The starting design was an antibody Fv modelled against a helix-turn-helix domain protein from Tepidanaerobacter. Structures and outcomes alike were computed rather than measured, with each effect on binding judged from a modelled interface.

Target: MNIGHRIKQIRIAKGLQGIQLAEKVGITNVYLSYLENGTKIPSIETLQKICDALGITLSEFFMDENANLPPEYQELIENVKVLSPKQLELLNEFLKTLRQ

Starting design: VH: QVQLVQSGAEVKKPGASVKVSCKAFGYISPKSRIHWVRQAPGQGLEWVGWIRLDDGETNYAQKFQGRVTMTRDTSISTAYMELSRLRSDDTAVYYCARAKVPLEDLDIWGQGTMVTVSS VL: DIQMTQSPSSVSASVGDRVTIACRASESTGMPANWYQQRPGKAPQLLIYANEFLQSGVPSRFSGSGSGTDFTLTINSLQPEDFATYYCQQNYNDRATFGGGTKLEIK

Predicted structure:
Amino acid sequence: MNIGHRIKQIRIAKGLQGIQLAEKVGITNVYLSYLENGTKIPSIETLQKICDALGITLSEFFMDENANLPPEYQELIENVKVLSPKQLELLNEFLKTLRQ
Amino acid sequence: QVQLVQSGAEVKKPGASVKVSCKAFGYISPKSRIHWVRQAPGQGLEWVGWIRLDDGETNYAQKFQGRVTMTRDTSISTAYMELSRLRSDDTAVYYCARAKVPLEDLDIWGQGTMVTVSS
Amino acid sequence: DIQMTQSPSSVSASVGDRVTIACRASESTGMPANWYQQRPGKAPQLLIYANEFLQSGVPSRFSGSGSGTDFTLTINSLQPEDFATYYCQQNYNDRATFGGGTKLEIK
Repeated sequence: MNIGHRIKQIRIAKGLQGIQLAEKVGITNVYLSYLENGTKIPSIETLQKICDALGITLSEFFMDENANLPPEYQELIENVKVLSPKQLELLNEFLKTLRQ
Repeated sequence: QVQLVQSGAEVKKPGASVKVSCKAFGYISPKSRIHWVRQAPGQGLEWVGWIRLDDGETNYAQKFQGRVTMTRDTSISTAYMELSRLRSDDTAVYYCARAKVPLEDLDIWGQGTMVTVSS
Repeated sequence: DIQMTQSPSSVSASVGDRVTIACRASESTGMPANWYQQRPGKAPQLLIYANEFLQSGVPSRFSGSGSGTDFTLTINSLQPEDFATYYCQQNYNDRATFGGGTKLEIK
């Protein structure tokens, strides 16, 4: 899943302009543009705020009924759907340590 | 993959009612809306309405308000559209389609059900 | 409710041509358009959603755009299998509206 593309797709489907979403989230329009085009990756906390502003849950954000991802990725996505924003933040910090 | 399979063709007389079924195979989110869209011979697509699977909430096009009833049976993953007081201009293919949560695009369509209303 | 007006109602073009189909909403809703392809005797199929995003399996020769009341579908390098009718559609106030359709005929 491309996180930035997903943000943009849902924003457009909800009839929101980039500047309108950015204002609701409390970020700049330029920063949102970087998120949507994949130049920057949002923190879990920021992604939760974006989902709140879009009127969806994190579970709905990650939902892809037609995904052809490998089974281990699909399992990870299902596990992420039940995590709180704080739990997601901790998971991402852990994942960053594995990339070092 | 998800598929929508509709009940077979119907021939009705004016004044009768018709009930078309749309059965889902595979996973569909309970928050998904099932839309009904009809197409008269040689004509374009006309939206009839939708029903949301989890709570049965409906929304009908104004043209059909008072004549259409949409229901669902979640135990068999099936949505229904009933159209009453049929007239000849109700002759059409009736499609069901899934609106994908959260984008609401109609990404999966049933094969269509031909309803013919003839005197 | 809104109206979606498609133009042209039909178009004839040759293989390899670029075709643009327009769709106009009767008022500015802020909502995007979706595009569907319907081959003769078949159910419609989603082609483009949220103005510009291709459904899985749709060739890259298809593209979409839109803003305000004006929405377009473009087919670059037309192929024989693109013979079909194309519909725009918009969701507004939880209600769907389809355009009248554009029939594309290949010369």

HC and LC mark the binder's heavy and light chains, each numbered sequentially; residues without a chain label belong to the target. The Fv sat mainly on the target's first helix. From CDR-H3, HC Val101 met Glu60, HC Pro102 met Ile10 and Ile56, and HC Leu103 covered Gln9, Ile10 and Ala13. LC Pro32 and LC Ala50 shared Ile12, LC Tyr49 and LC Phe53 shared Gln9, and LC Glu52 formed a salt bridge with Lys8.

## Mutant 1: LC Phe53

After LC Phe53 was changed to Val, predicted affinity was far lower. The CDR-L2 ring had rested on Lys8 and Gln9, and without it the binder could not be placed reliably. Valine was perhaps too short to cover these long side chains.

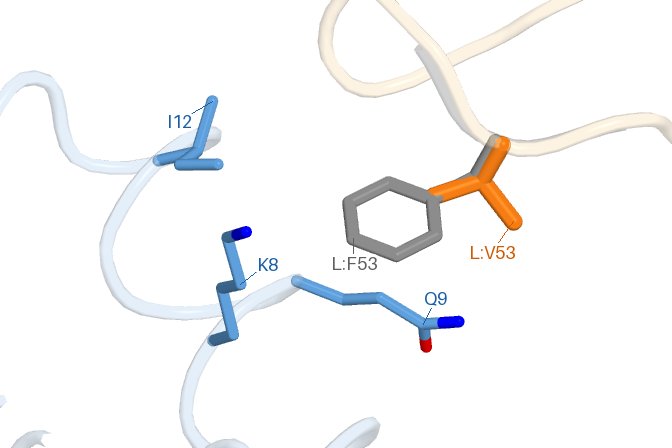
LC Phe53 (gray) to Val (orange), with target Lys8, Gln9 and Ile12 in blue. Dashes in these pictures mark polar contacts in a single prediction; the text follows the consensus of the predictions, so the two can differ.

## Mutant 2: LC Gly30

With LC Gly30 to Asn, the binder was predicted to rank alongside the parent sequence, the best design so far, which was retained. Asparagine firmed up a marginal CDR-L1 contact with Gly15, to no evident benefit.

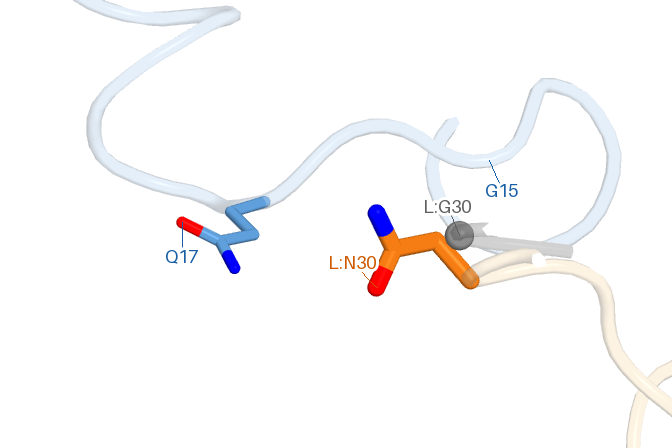
LC Gly30 to Asn, with Gly15 and Gln17.

## Mutant 3: HC Pro102

The HC Pro102 to Val variant gained predicted affinity and became the parent sequence. Valine stayed on Ile10 and exchanged Ile56 for Glu60, while HC Leu103 left Ala13. Removing proline's backbone constraint may have let a branched, nonpolar side chain settle better against Ile10.

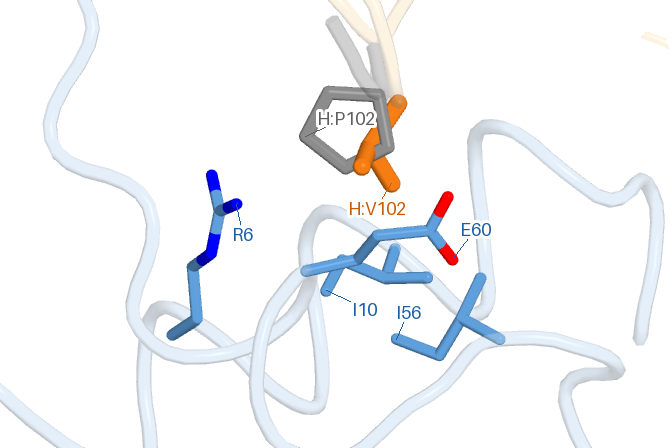
HC Pro102 to Val, with Arg6, Ile10, Ile56 and Glu60.

## Mutant 4: LC Phe53

In silico, LC Phe53 to Asp lowered affinity relative to the parent sequence. Aspartate gave up Lys8 and hydrogen-bonded to His5 and Gln9, while LC Tyr49 lost both its hydrogen bond and its packing with Gln9. The new polar contacts apparently did not repay these losses.

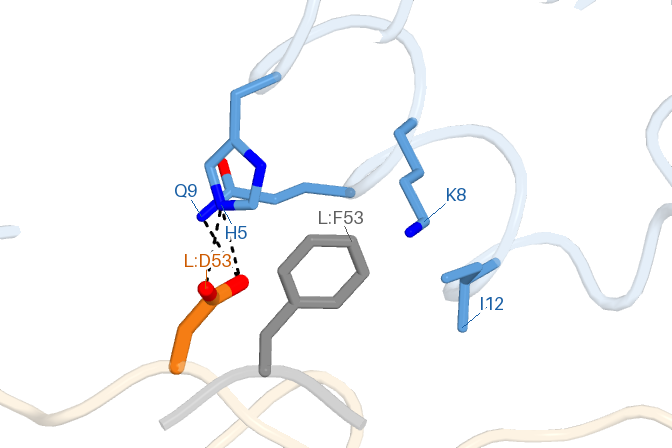
LC Phe53 to Asp, with His5, Lys8, Gln9 and Ile12.

## Mutant 5: LC Pro32

Our model estimated that LC Pro32 to Phe greatly diminished binding. This CDR-L1 proline had nestled against Ile12 and Ala13, whereas the mutant found no convincing placement. The site probably lacked room for a phenyl ring.

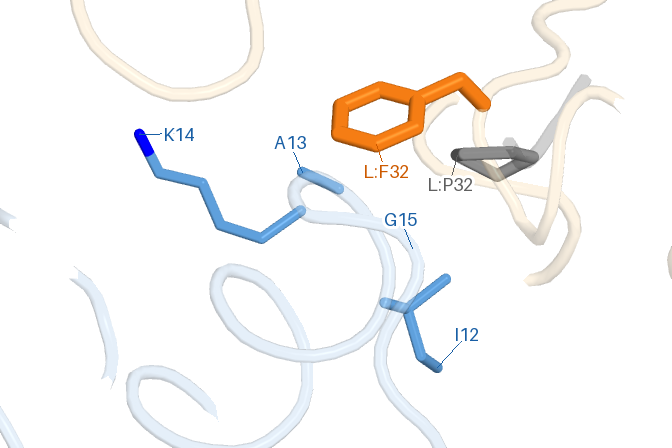
LC Pro32 to Phe, with Ile12, Ala13, Lys14 and Gly15.

## Mutant 6: HC Leu103

The HC Leu103 to Glu mutant was expected to bind much as the parent sequence did, and was not kept. Glutamate traded packing on Gln9 and Ile10 for Ala13 and a salt bridge with Arg6. It also approached Glu65, whose like charge may have offset the gain.

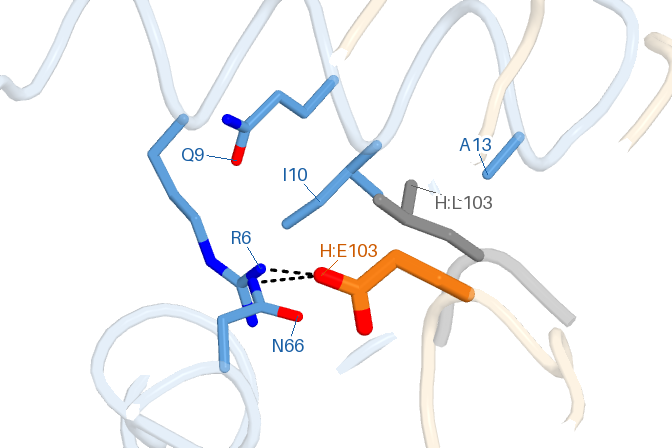
HC Leu103 to Glu, with Arg6, Gln9, Ile10 and Ala13.

## Mutant 7: HC Asp107

After HC Asp107 was changed to Trp, computed affinity was lower. The CDR-H3 aspartate had only grazed Asn66, and tryptophan found no lasting partner. The binder shifted, gaining contacts with Lys14 and Ile12 but losing others, including the salt bridge from LC Glu52 to Lys8, which suggested an indirect cost.

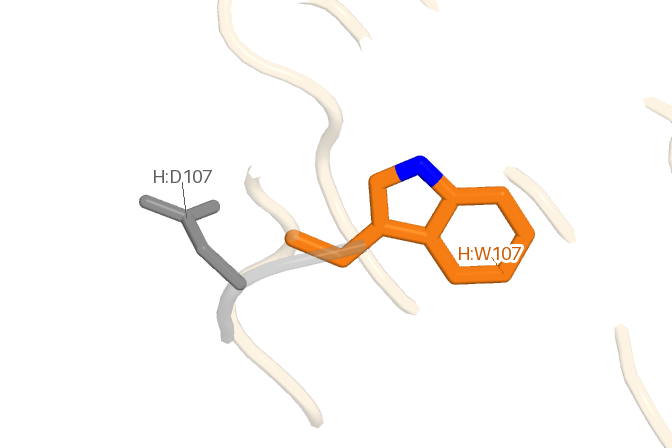
HC Asp107 to Trp, with no target residue near enough to draw.

## Mutant 8: HC Val102

With HC Val102 to Asn, the modelled binder ranked level with the parent sequence, so valine stayed. Asparagine lay against Lys14 and Ile56 instead of Ile10 and Glu60, suggesting that a small polar residue could find comparable contacts nearby.

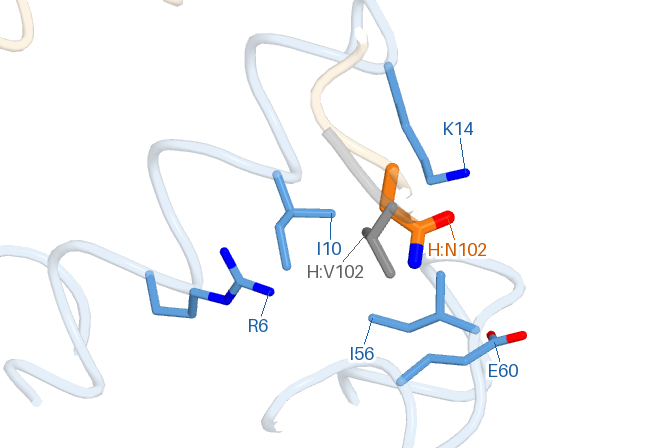
HC Val102 to Asn, with Ile10, Lys14, Ile56 and Glu60.

## Mutant 9: HC Leu103

The HC Leu103 to Phe variant lost predicted affinity. The ring kept Gln9 and Ile10 and added Ala13, but LC Tyr49 stopped packing against Gln9, and both LC Glu52 and LC Phe53 lost Lys8. Despite new light-chain contacts with Ile12 and Ala13, the bulk seemed to disturb the neighbouring fit.

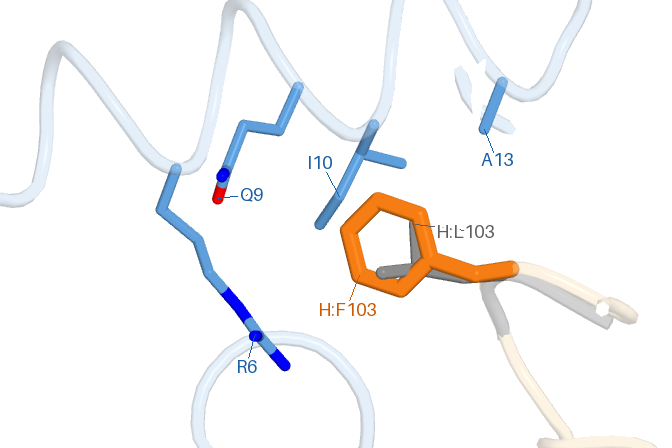
HC Leu103 to Phe, with Arg6, Gln9, Ile10 and Ala13.

## Mutant 10: LC Phe53

In silico, the affinity of the LC Phe53 to His variant declined steeply relative to the parent sequence. No dependable binding geometry emerged. Histidine's smaller, more polar ring apparently could not replace phenylalanine over Lys8 and Gln9.

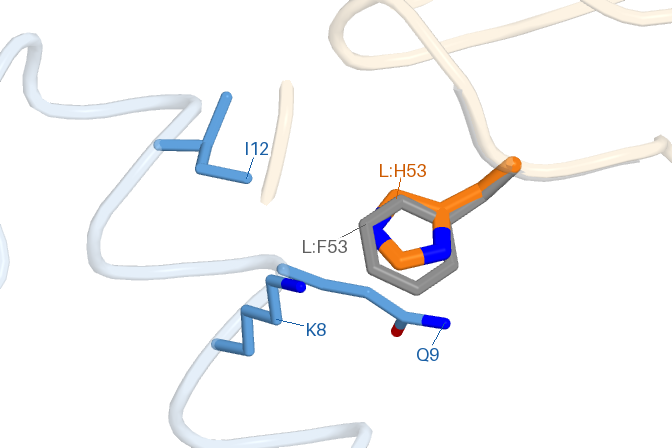
LC Phe53 to His, with Lys8, Gln9 and Ile12.

## Mutant 11: LC Phe53

Our model estimated that LC Phe53 to Leu sharply weakened binding. The binder's placement was again uncertain, so hydrophobicity alone seemed insufficient. Together, the substitutions here suggested that Lys8 and Gln9 suited a broad, flat, nonpolar face, with aspartate's hydrogen bonds offering partial compensation.

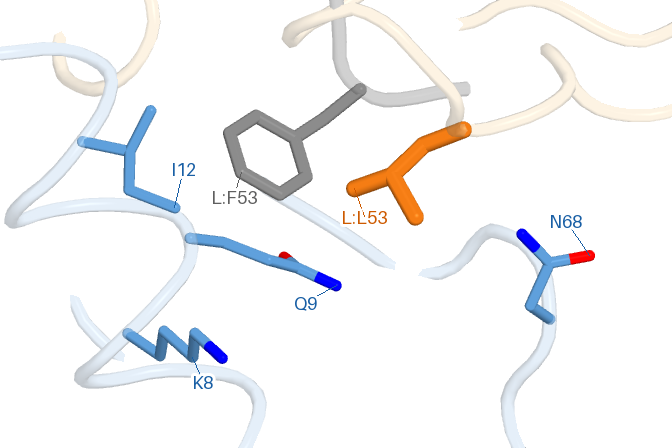
LC Phe53 to Leu, with Lys8, Gln9, Ile12 and Asn68.

## Mutant 12: LC Gln55

The LC Gln55 to Ile mutant was expected to bind about as well as the parent sequence, which stood. A faint CDR-L2 contact with Asn66 disappeared, as did a salt bridge from HC Arg98 to Glu65. The contacts did not explain why this cost so little.

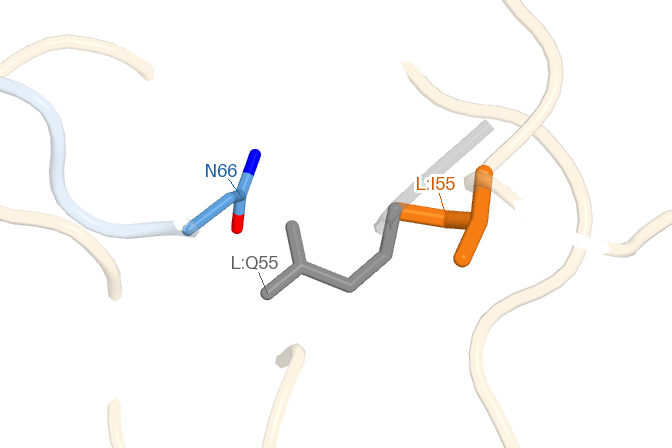
LC Gln55 to Ile, with Asn66.

## Mutant 13: LC Tyr49

After LC Tyr49 was changed to Phe, predicted affinity was higher, and the substitution was carried forward. This framework ring still rested on Gln9 but no longer hydrogen-bonded to it; elsewhere, HC Tyr27 reached Gln74. The hydroxyl's bond may not have repaid the cost of shedding water.

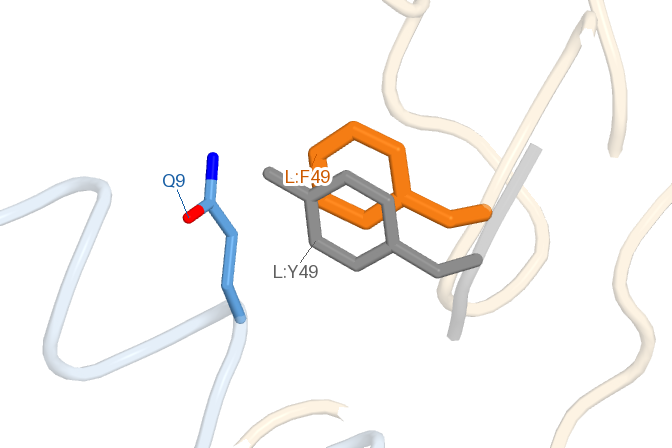
LC Tyr49 to Phe, with Gln9.

## Mutant 14: HC Lys100

With HC Lys100 to Arg, the binder was predicted to rank above the parent sequence, and replaced it. Both CDR-H3 side chains lay against Glu65, but the binder shifted, bringing HC Val102 onto Ile56 and HC Tyr27 off Gln74. Arginine's broader charged group may have suited this acidic spot, although the repositioning could equally explain the gain.

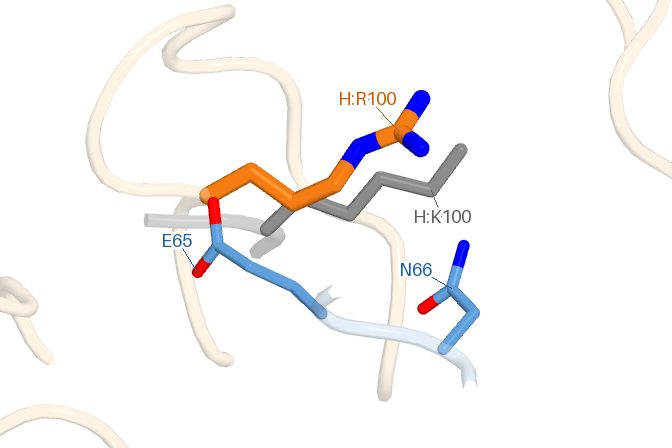
HC Lys100 to Arg, with Glu65 and Asn66.

## Mutant 15: HC Leu103

The HC Leu103 to Ile variant roughly kept its computed affinity and was not adopted. Isoleucine preserved the contacts with Gln9 and Ile10 and added Ala13, consistent with a site that accepted either aliphatic shape.

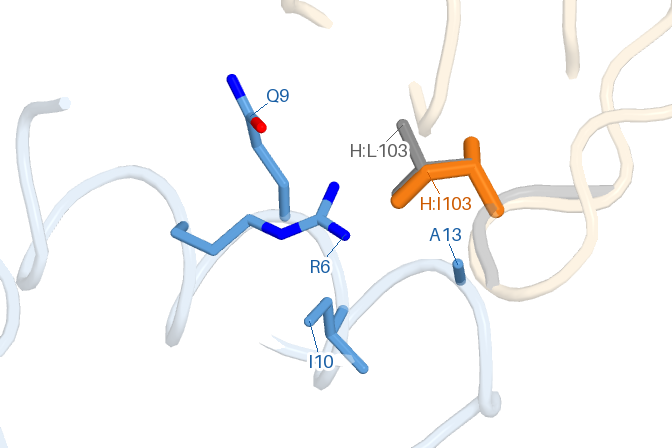
HC Leu103 to Ile, with Arg6, Gln9, Ile10 and Ala13.

## Mutant 16: HC Tyr27

In silico, HC Tyr27 to Asp left affinity on par with the parent sequence, which remained. Neither residue held a consistent target contact from this CDR-H1 position, which probably explained the tolerance.

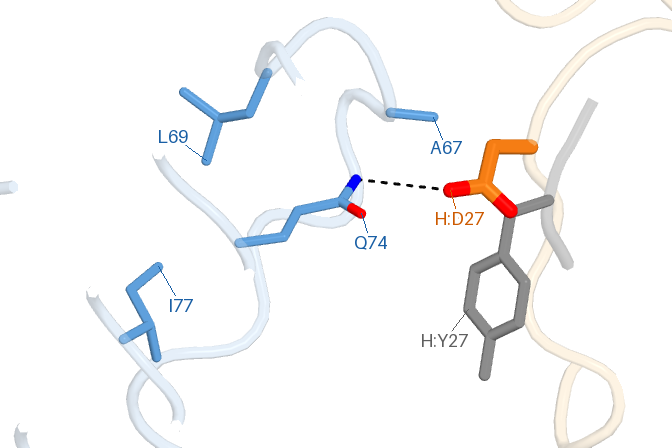
HC Tyr27 to Asp, with Ala67, Leu69, Gln74 and Ile77.

## Mutant 17: LC Pro32

Our model estimated that LC Pro32 to Ile severely reduced binding. Isoleucine still touched Ile12 and Ala13, so the contacts did not account for the loss. Since phenylalanine also fared badly, proline's compactness or its restraint of the loop may have mattered.

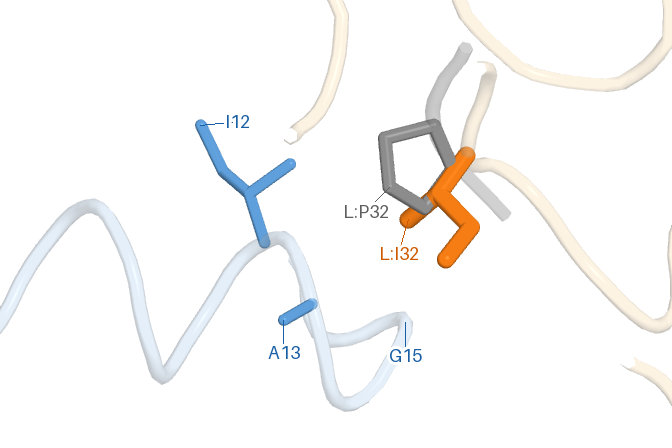
LC Pro32 to Ile, with Ile12, Ala13 and Gly15.

## Mutant 18: LC Gly30

The LC Gly30 to His mutant was expected to bind like the parent sequence, and glycine stayed. Histidine, like glycine, merely brushed Gly15, and a new hydrogen bond from HC Gln3 to Lys81 brought no evident advantage.

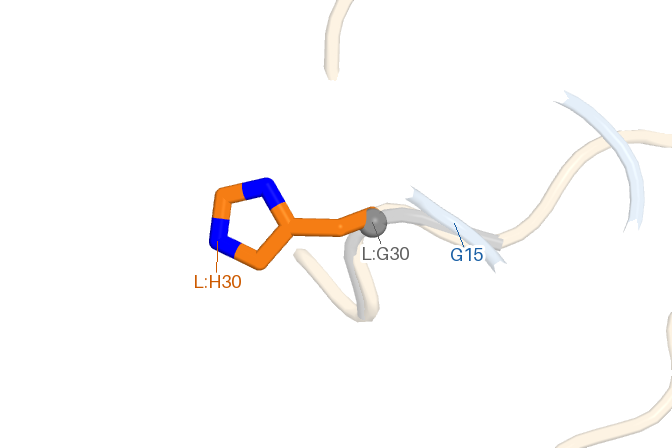
LC Gly30 to His, with Gly15.

## What the target favored

The best design combined HC Pro102 to Val, LC Tyr49 to Phe and HC Lys100 to Arg. It was predicted to bind far better than the start, through a confidently modelled interface.

Final design: VH: QVQLVQSGAEVKKPGASVKVSCKAFGYISPKSRIHWVRQAPGQGLEWVGWIRLDDGETNYAQKFQGRVTMTRDTSISTAYMELSRLRSDDTAVYYCARARVVLEDLDIWGQGTMVTVSS VL: DIQMTQSPSSVSASVGDRVTIACRASESTGMPANWYQQRPGKAPQLLIFANEFLQSGVPSRFSGSGSGTDFTLTINSLQPEDFATYYCQQNYNDRATFGGGTKLEIK

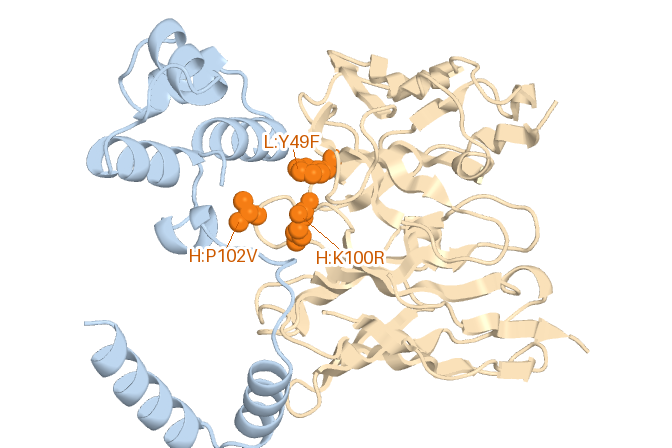
The final complex, with the target pale blue, the binder pale orange and side chains that differ from the start as orange spheres.

The predictions favored close, largely nonpolar coverage of the first helix: phenylalanine at LC 53 over Lys8 and Gln9, phenylalanine rather than tyrosine at LC 49, and proline at LC 32 against Ile12 and Ala13. LC Glu52 paired with Lys8, although it was never itself varied.

In CDR-H3, they favored arginine at HC 100 beside Glu65, which HC Arg98 and HC Val101 also engaged. HC 102 suited a small residue other than proline near Ile10 and Ile56, with valine and asparagine comparable, and HC 103 accepted medium-sized leucine, isoleucine or glutamate. The substitutions tried at LC 30, LC 55 and HC 27 mattered little. The predictions argued against replacing LC Phe53 or LC Pro32, and against bulky aromatics at HC 103 or HC 107.